# Shaping a nanobody against an MmcQ/YjbR family protein

The target is an MmcQ/YjbR family DNA-binding protein from Streptosporangium.

Target sequence: MAVVDDVRALGIELERSYHAYVRGRLKFRVGQIVYAAFSVDESVMGFAFPKEERAALVVGDPRKFQMPAASELRFNWVHADLALLEPAEAREFVVDAWRMVVPNKLSRAYDLAHPDGPG

Starting nanobody, numbered sequentially along the chain: EVQLVESGGGLVQPGGSLRLSCAASGRISGVALLAWFRQAPGQEREFVAGILWLTRRPLYADSVRGRFTNSRDNSKNTLYLQMNSLRAEDTAVYYCAALPTSTALRYYVDDEDFYWGQGTLVTVSS

A model of the two together, with the target as the first chain:
């Protein structure tokens, strides 16, 4: 099952991505945009995800995925319990969140370099 | 309004295979999720598999992961469920269900927010 260390390197390795810490919470950013963020105990990952489909994702597995707070519903954002994800699954969510915050050219370049996904 | 018609249910031996089809018609633009649920006698309806429409991400319940494969044919607006290595506990009525994008934006989603098919019975018995 996944822990933050399964995705931590992606937050640096993805093009234009870097780590930030805000009040003890790890965040992955591109420019000023946060596309992944972790709870203080690192058990929960928030990540960019299309708001049009996040309730459907939660329907598929309400143990793994949770809606964000009601005040956050306008953002493309959803939560996951990391311990309930497979490591490869967690990596795929991080890469897809990053795709939402970079130009399509970078997303396509990533696919060409990783035909089997993020590993 | 969306209409969903399931087909492909039947009787099969353990270890066998079946392929279910769900044909969607009506106002299917703006569907967020097209999915299969199942309900065994005396049990609550449970999610089996589905496809998120925009991201094309397949979703599977843990109990069927690796045995069932869902796919869609966009030209026919049809969701398929290929069920392999069937077990007695897979016996249930299988329902196709569609969740509209407008409903998927709400904080709470329940069974009334889906369009449901009429169901197709799958029986796995020796």
């Amino acid at each position: 099952m996944a822990v933050v260390d399964d995705v931590r390197a992606l937050g640096i390795e993805l093009e234009r991505s870097y780590h930030a810490y805000v009040r003890g919470r790890l965040k992955f950013r591109v420019g000023q945009i946060v596309y992944a963020a972790f709870s203080v105990d690192e058990s929960v990952m928030g990540f960019a995800f299309p708001k049009e489909e996040r309730a459907a994702l939660v329907v598929g597995d309400p143990r793994k995925f949770q809606m964000p707070a009601a005040s956050e519903l306008r953002f493309n954002w959803v939560h996951a319990d990391l311990a309930l994800l497979e490591p490869a699954e967690a990596r795929e969510f991080v890469v897809d969140a990053w795709r939402m915050v970079v130009p399509n050219k970078l997303s396509r370049a990533y696919d060409l370099a990783h035909p089997d996904g993020p590993g | 309004e969306v209409q969903l018609v399931e087909s492909g249910g039947g009787l099969v031996q353990p270890g066998g295979s079946l392929r279910l089809s769900c044909a969607a018609s009506g106002r299917i633009s703006g569907v967020a999720l097209l999915a299969w649920f199942r309900q065994a006698p005396g049990q609550e309806r449970e999610f089996v598999a589905g496809i998120l429409w925009l991201t094309r991400r397949p979703l599977y319940a843990d109990s069927v992961r690796g045995r069932f494969t869902n796919s869609r044919d966009n030209s026919k607006n049809t969701l398929y469920l290929q069920m392999n290595s069937l077990r007695a506990e897979d016996t249930a009525v299988y329902y196709c269900a569609a969740l509209p994008t407008s409903t998927a934006l709400r904080y709470y989603v329940d069974d009334e927010d889906f369009y449901w098919g009429q169901g197709t019975l799958v029986t796995v018995s020796s």

All structures and outcomes here come from computation, and none from experiment.

## The leucines around target Ala56

What does L52R do to the binder's CDR2, where Leu52 rests against target Phe49, Glu53 and Ala56? Predicted binding falls far below that of the starting design, which is the running best. The variant cannot be placed reliably. Arginine could in principle pair with Glu53, but its length and charge probably suit this partly nonpolar spot poorly.

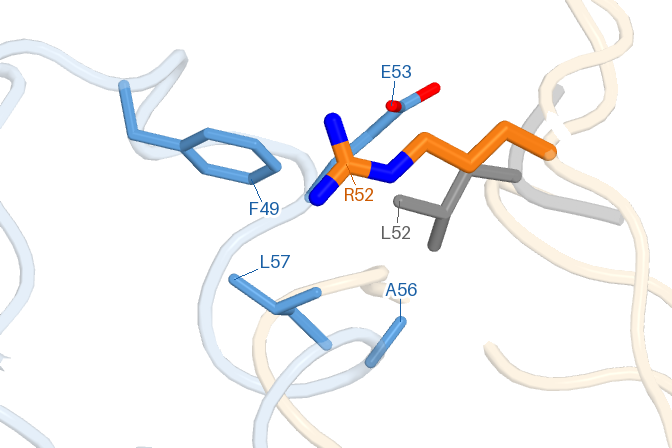
L52R is overlaid on the earlier pose, with the old side chain gray, the new one orange, and target Phe49, Glu53, Ala56 and Leu57 blue. These views use one predicted model apiece and draw its polar contacts as dashes; the discussion ignores those that don't recur across predictions.

Can an aromatic ring, through L52Y, take over the same contacts? The calculation strongly disfavors it and yields no trustworthy pose. Tyrosine is uncharged, so bulk may be a problem it shares with arginine.

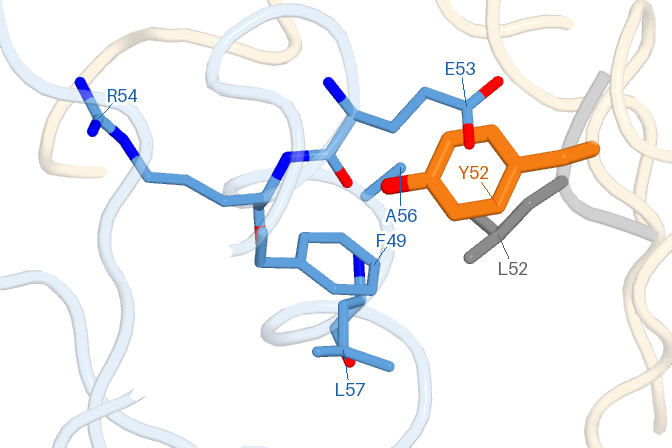
L52Y is overlaid on the earlier pose near target Phe49, Glu53 and Ala56.

How does L33F fare in CDR1, where binder Leu33 also leans on target Ala56? It underperforms the running best in silico. Its placement is uncertain, though a rigid ring may fit less easily than leucine against the target's helix.

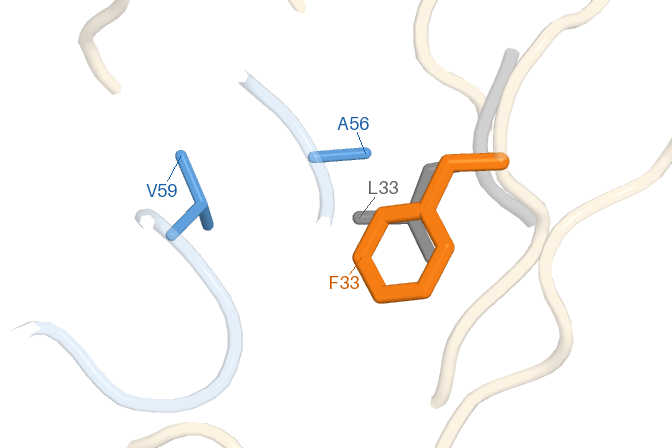
L33F is shown beside target Ala56 and Val59.

Binder Leu99 reaches target Ala56 from CDR3, so what follows from L99R? Predicted affinity is much lower. No dependable complex emerges, and a plausible reason is that alanine's methyl group offers nothing to a long, charged side chain.

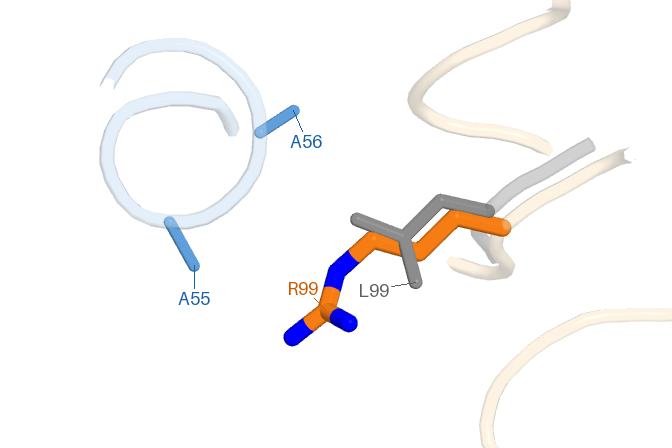
L99R is shown with target Ala55 and Ala56.

Would L52K, with a slimmer side chain than arginine, suit the leucine's place among target Phe49, Glu53 and Ala56? It comes out far behind in the prediction, without a settled pose. All three replacements are longer and more polar than leucine, suggesting a need for something compact and nonpolar despite the nearby glutamate.

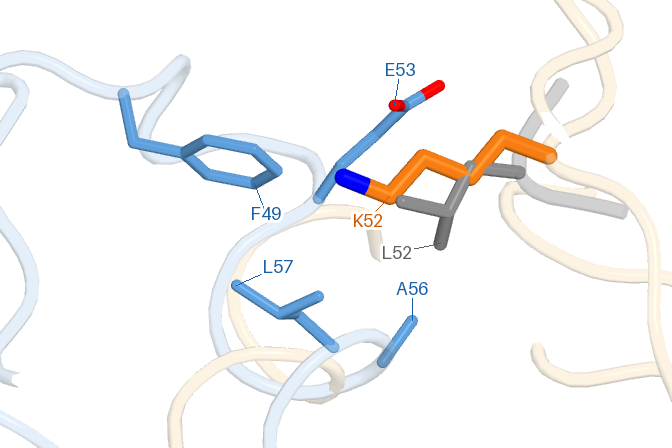
L52K is overlaid on the earlier pose near target Phe49, Glu53 and Ala56.

What if L33W puts the largest ring system where the binder's leucine meets target Ala56? Predicted binding is reduced. The new contacts cannot be read with confidence, but as with phenylalanine, the ring may be an awkward shape here.

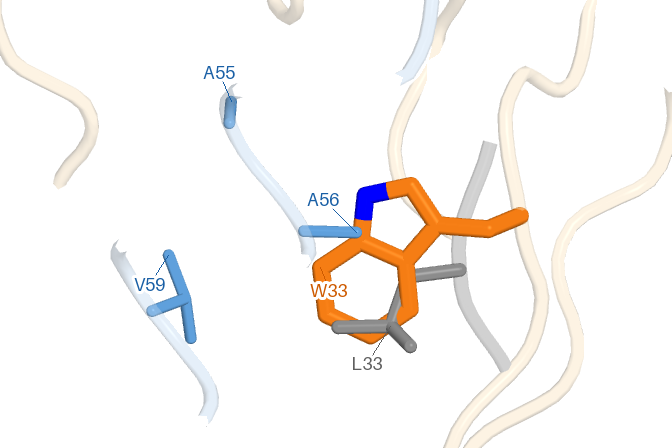
L33W is shown with target Ala55, Ala56 and Val59.

## Along the helix from target Ala56 to Val59

Does F114V matter, given that binder Phe114 in CDR3 only grazes target Val59? The variant underperforms by a wide margin in silico and has no reliable pose. So slight a contact does not explain the loss; perhaps the ring helps support CDR3 itself.

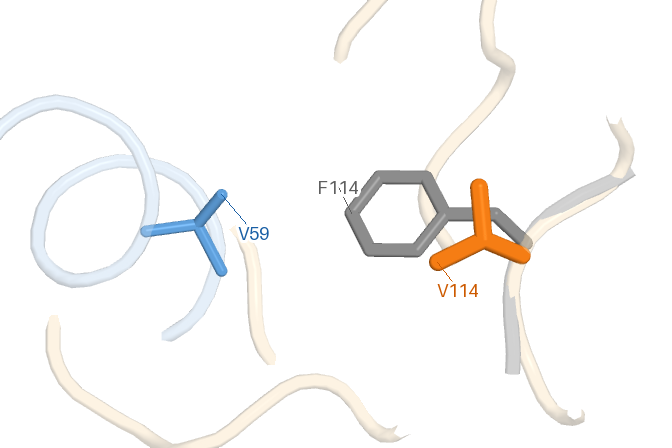
F114V is overlaid on the earlier pose near target Val59.

Can L33N, similar in size but polar, stand in for the binder's leucine on target Ala56? The calculation disfavors it and leaves its position unresolved. Together with the aromatic replacements, this suggests that both shape and nonpolar character count.

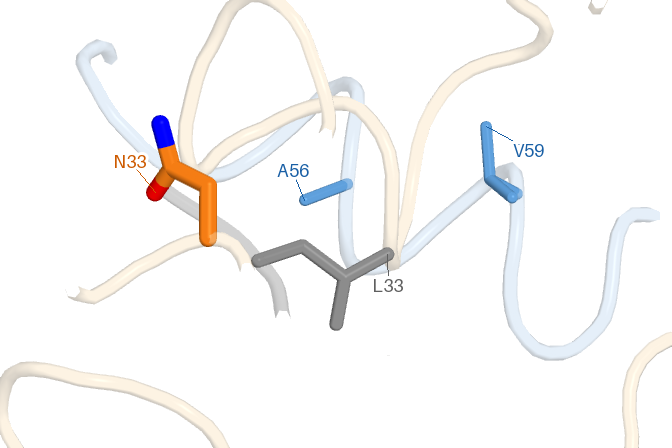
L33N is overlaid on the earlier pose beside target Ala56 and Val59.

What happens when L99W enlarges the CDR3 side chain touching target Ala56 without adding charge? Predicted affinity drops sharply, and no convincing arrangement is found. Charge alone therefore seems unlikely to explain the results at this position, where space may be limited.

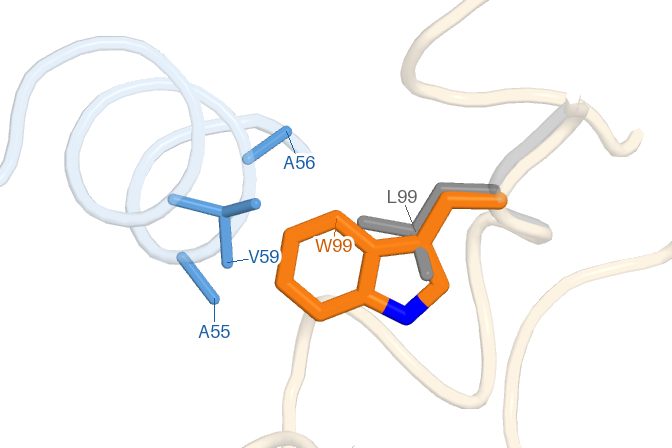
L99W is shown with target Ala55, Ala56 and Val59.

## The target's loop around Glu53

Binder Thr55 touches target Pro50 and hydrogen-bonds to Glu53 through both backbone and side chain, so what does T55P do? Predicted binding is greatly reduced. No pose is secure enough to inspect, but proline has neither a backbone NH nor a hydroxyl, which probably costs those bonds.

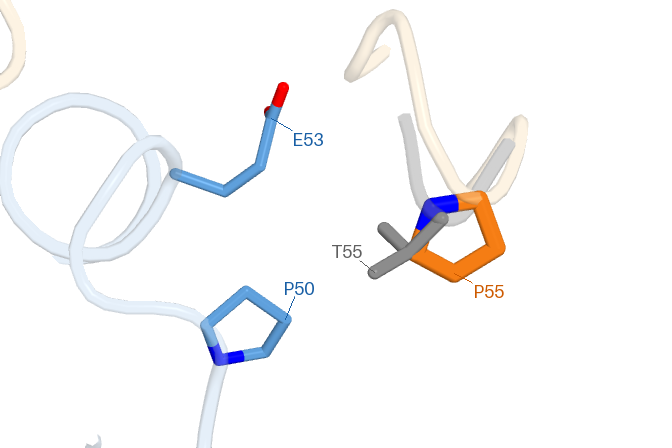
T55P is shown beside target Pro50 and Glu53.

How about W53Y, where binder Trp53 makes a backbone hydrogen bond to target Glu53? Predicted binding is essentially unchanged, and the starting design remains the running best. Tyr53 keeps the bond, presumably because it needs no particular ring, while binder Leu52 loses its contact with target Phe49.

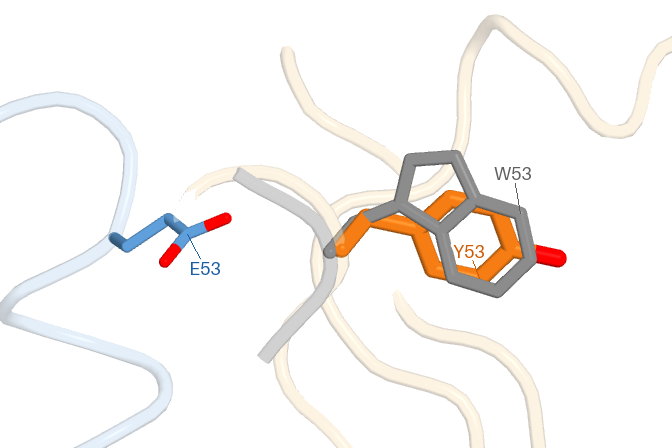
W53Y is shown with target Glu53.

What comes of A104G, which removes a methyl group from a CDR3 residue that only brushes target Lys51, Glu52 and Ala55? It comes out ahead in the prediction and becomes the running best. Gly104 forms a backbone hydrogen bond to target Arg54. Binder Ala32 now packs against target Glu53, and binder Leu99 against target Ala55. Meanwhile, binder Leu52, Thr55 and Leu105 lose their packing with target Phe49, Pro50 and Glu52, respectively. Glycine's small size and flexibility may let the loop settle closer.

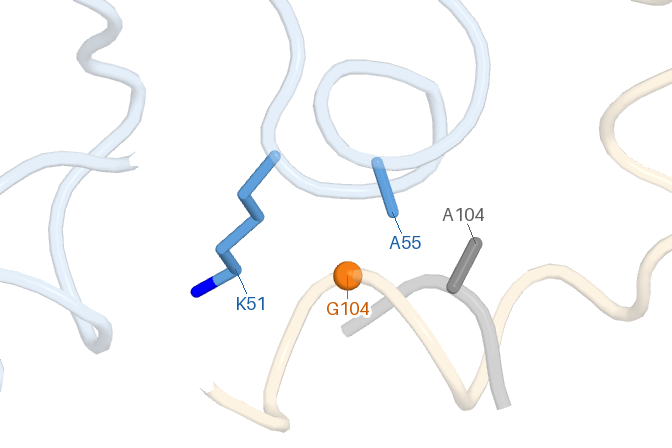
A104G is shown near target Lys51 and Ala55, with the old binder overlaid on the new pose.

## Side chains facing target Glu53 to Ala56

With A104G carried forward, binder Leu99 touches both target Ala55 and Ala56, so what does trimming it with L99A do? The calculation heavily disfavors the replacement and cannot place the binder reliably. Alanine probably falls short of the helix. Since arginine and tryptophan also fare badly, leucine's intermediate, nonpolar shape seems to matter.

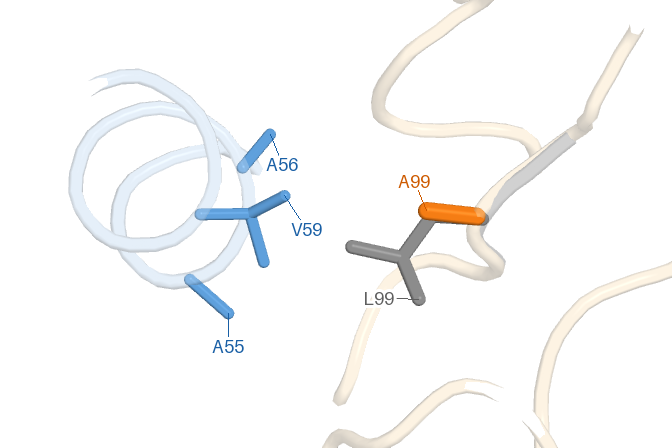
L99A is overlaid on the earlier pose near target Ala55, Ala56 and Val59.

What if W53L removes the ring altogether from the binder residue whose backbone bonds to target Glu53? Predicted affinity is higher, so W53L joins A104G in the running best. Leu53 makes the same backbone bond, and the contacts do not explain the gain.

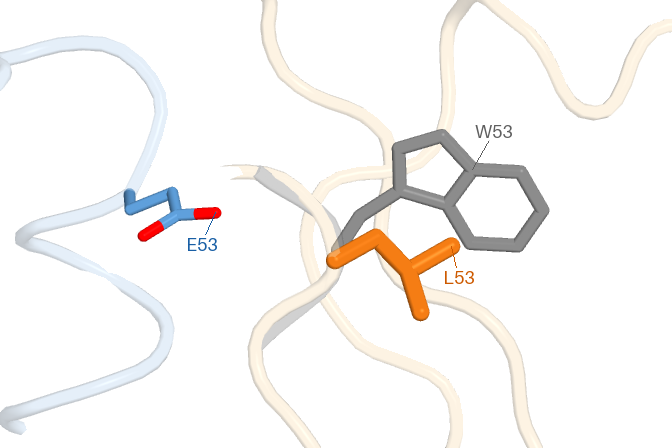
W53L is shown with target Glu53.

How does L33F behave alongside these two replacements, with binder Leu33 still against target Ala56? It comes out behind the running best in the prediction. In this round Phe33 is modelled packing on Ala56, which suggests that a ring can reach the same partner yet fit less well than leucine.

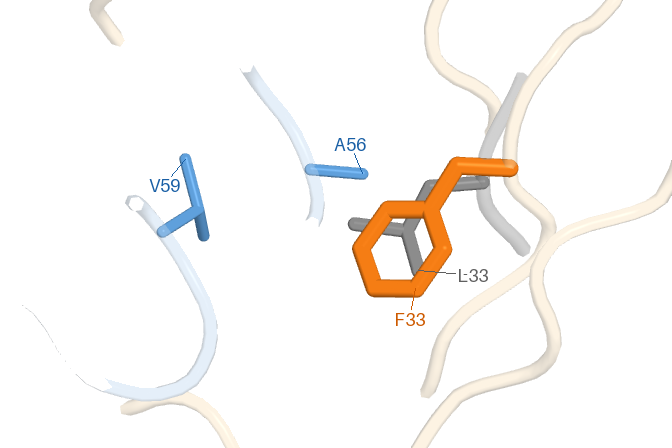
L33F is shown next to target Ala56 and Val59.

## CDR3 beside target Met67

What is the effect of Y107P, where the binder's tyrosine lies against target Met67 and Ala70? It outperforms the running best in silico and is kept. Pro107 only skims target Met67 and Leu73, while binder Val109 regains the packing on target Val59 that it has in the starting design. Proline's restricted backbone may hold CDR3 in a shape worth more than the tyrosine's contacts.

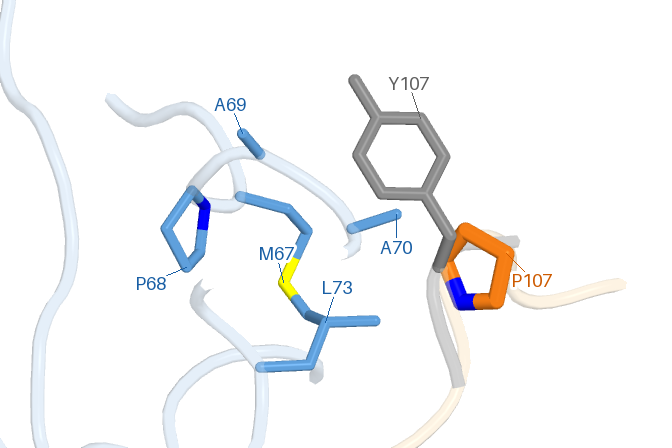
Y107P is shown near target Met67, Ala70 and Leu73.

## The whole interface

The best design overall carries W53L, A104G and Y107P, and its predicted binding is greatly improved over the start, with a confidently modelled interface.

Final sequence: EVQLVESGGGLVQPGGSLRLSCAASGRISGVALLAWFRQAPGQEREFVAGILLLTRRPLYADSVRGRFTNSRDNSKNTLYLQMNSLRAEDTAVYYCAALPTSTGLRPYVDDEDFYWGQGTLVTVSS

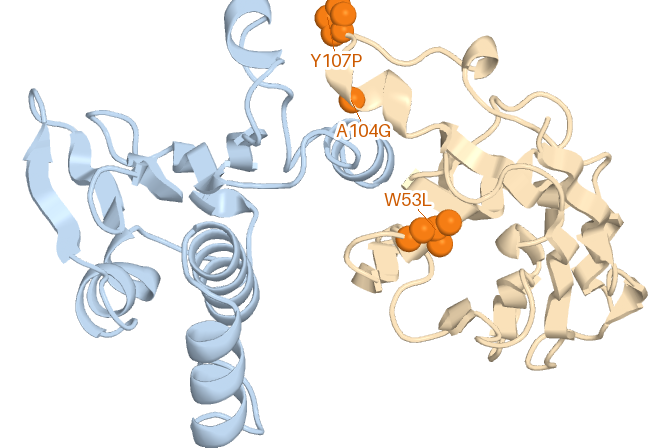
The final complex shows the target in pale blue and the binder in pale orange, with the side chains changed by W53L, A104G and Y107P as orange spheres.

The predictions favor medium-sized, nonpolar side chains around target Ala56. Leucine at binder positions 33, 52 and 99 beats every alternative tried. Nearby, binder Phe47 covers target Gly60, binder Leu59 meets target Leu57, and binder Val109 and Phe114 pack against target Val59. Of these four, only Phe114 is tested, and its ring appears worth keeping.

The favored design also holds target Glu53 with hydrogen bonds from the backbone of binder residues 53 to 55 and the hydroxyl of Thr55. Binder Arg57 adds a salt bridge to target Asp96, though no round probes its value.

The predicted gains come from smaller residues outside the leucine cluster: leucine at binder position 53, glycine at 104 and proline at 107. The calculations argue against charged or aromatic side chains within that cluster, asparagine at 33, alanine at 99, valine at 114 and proline at 55.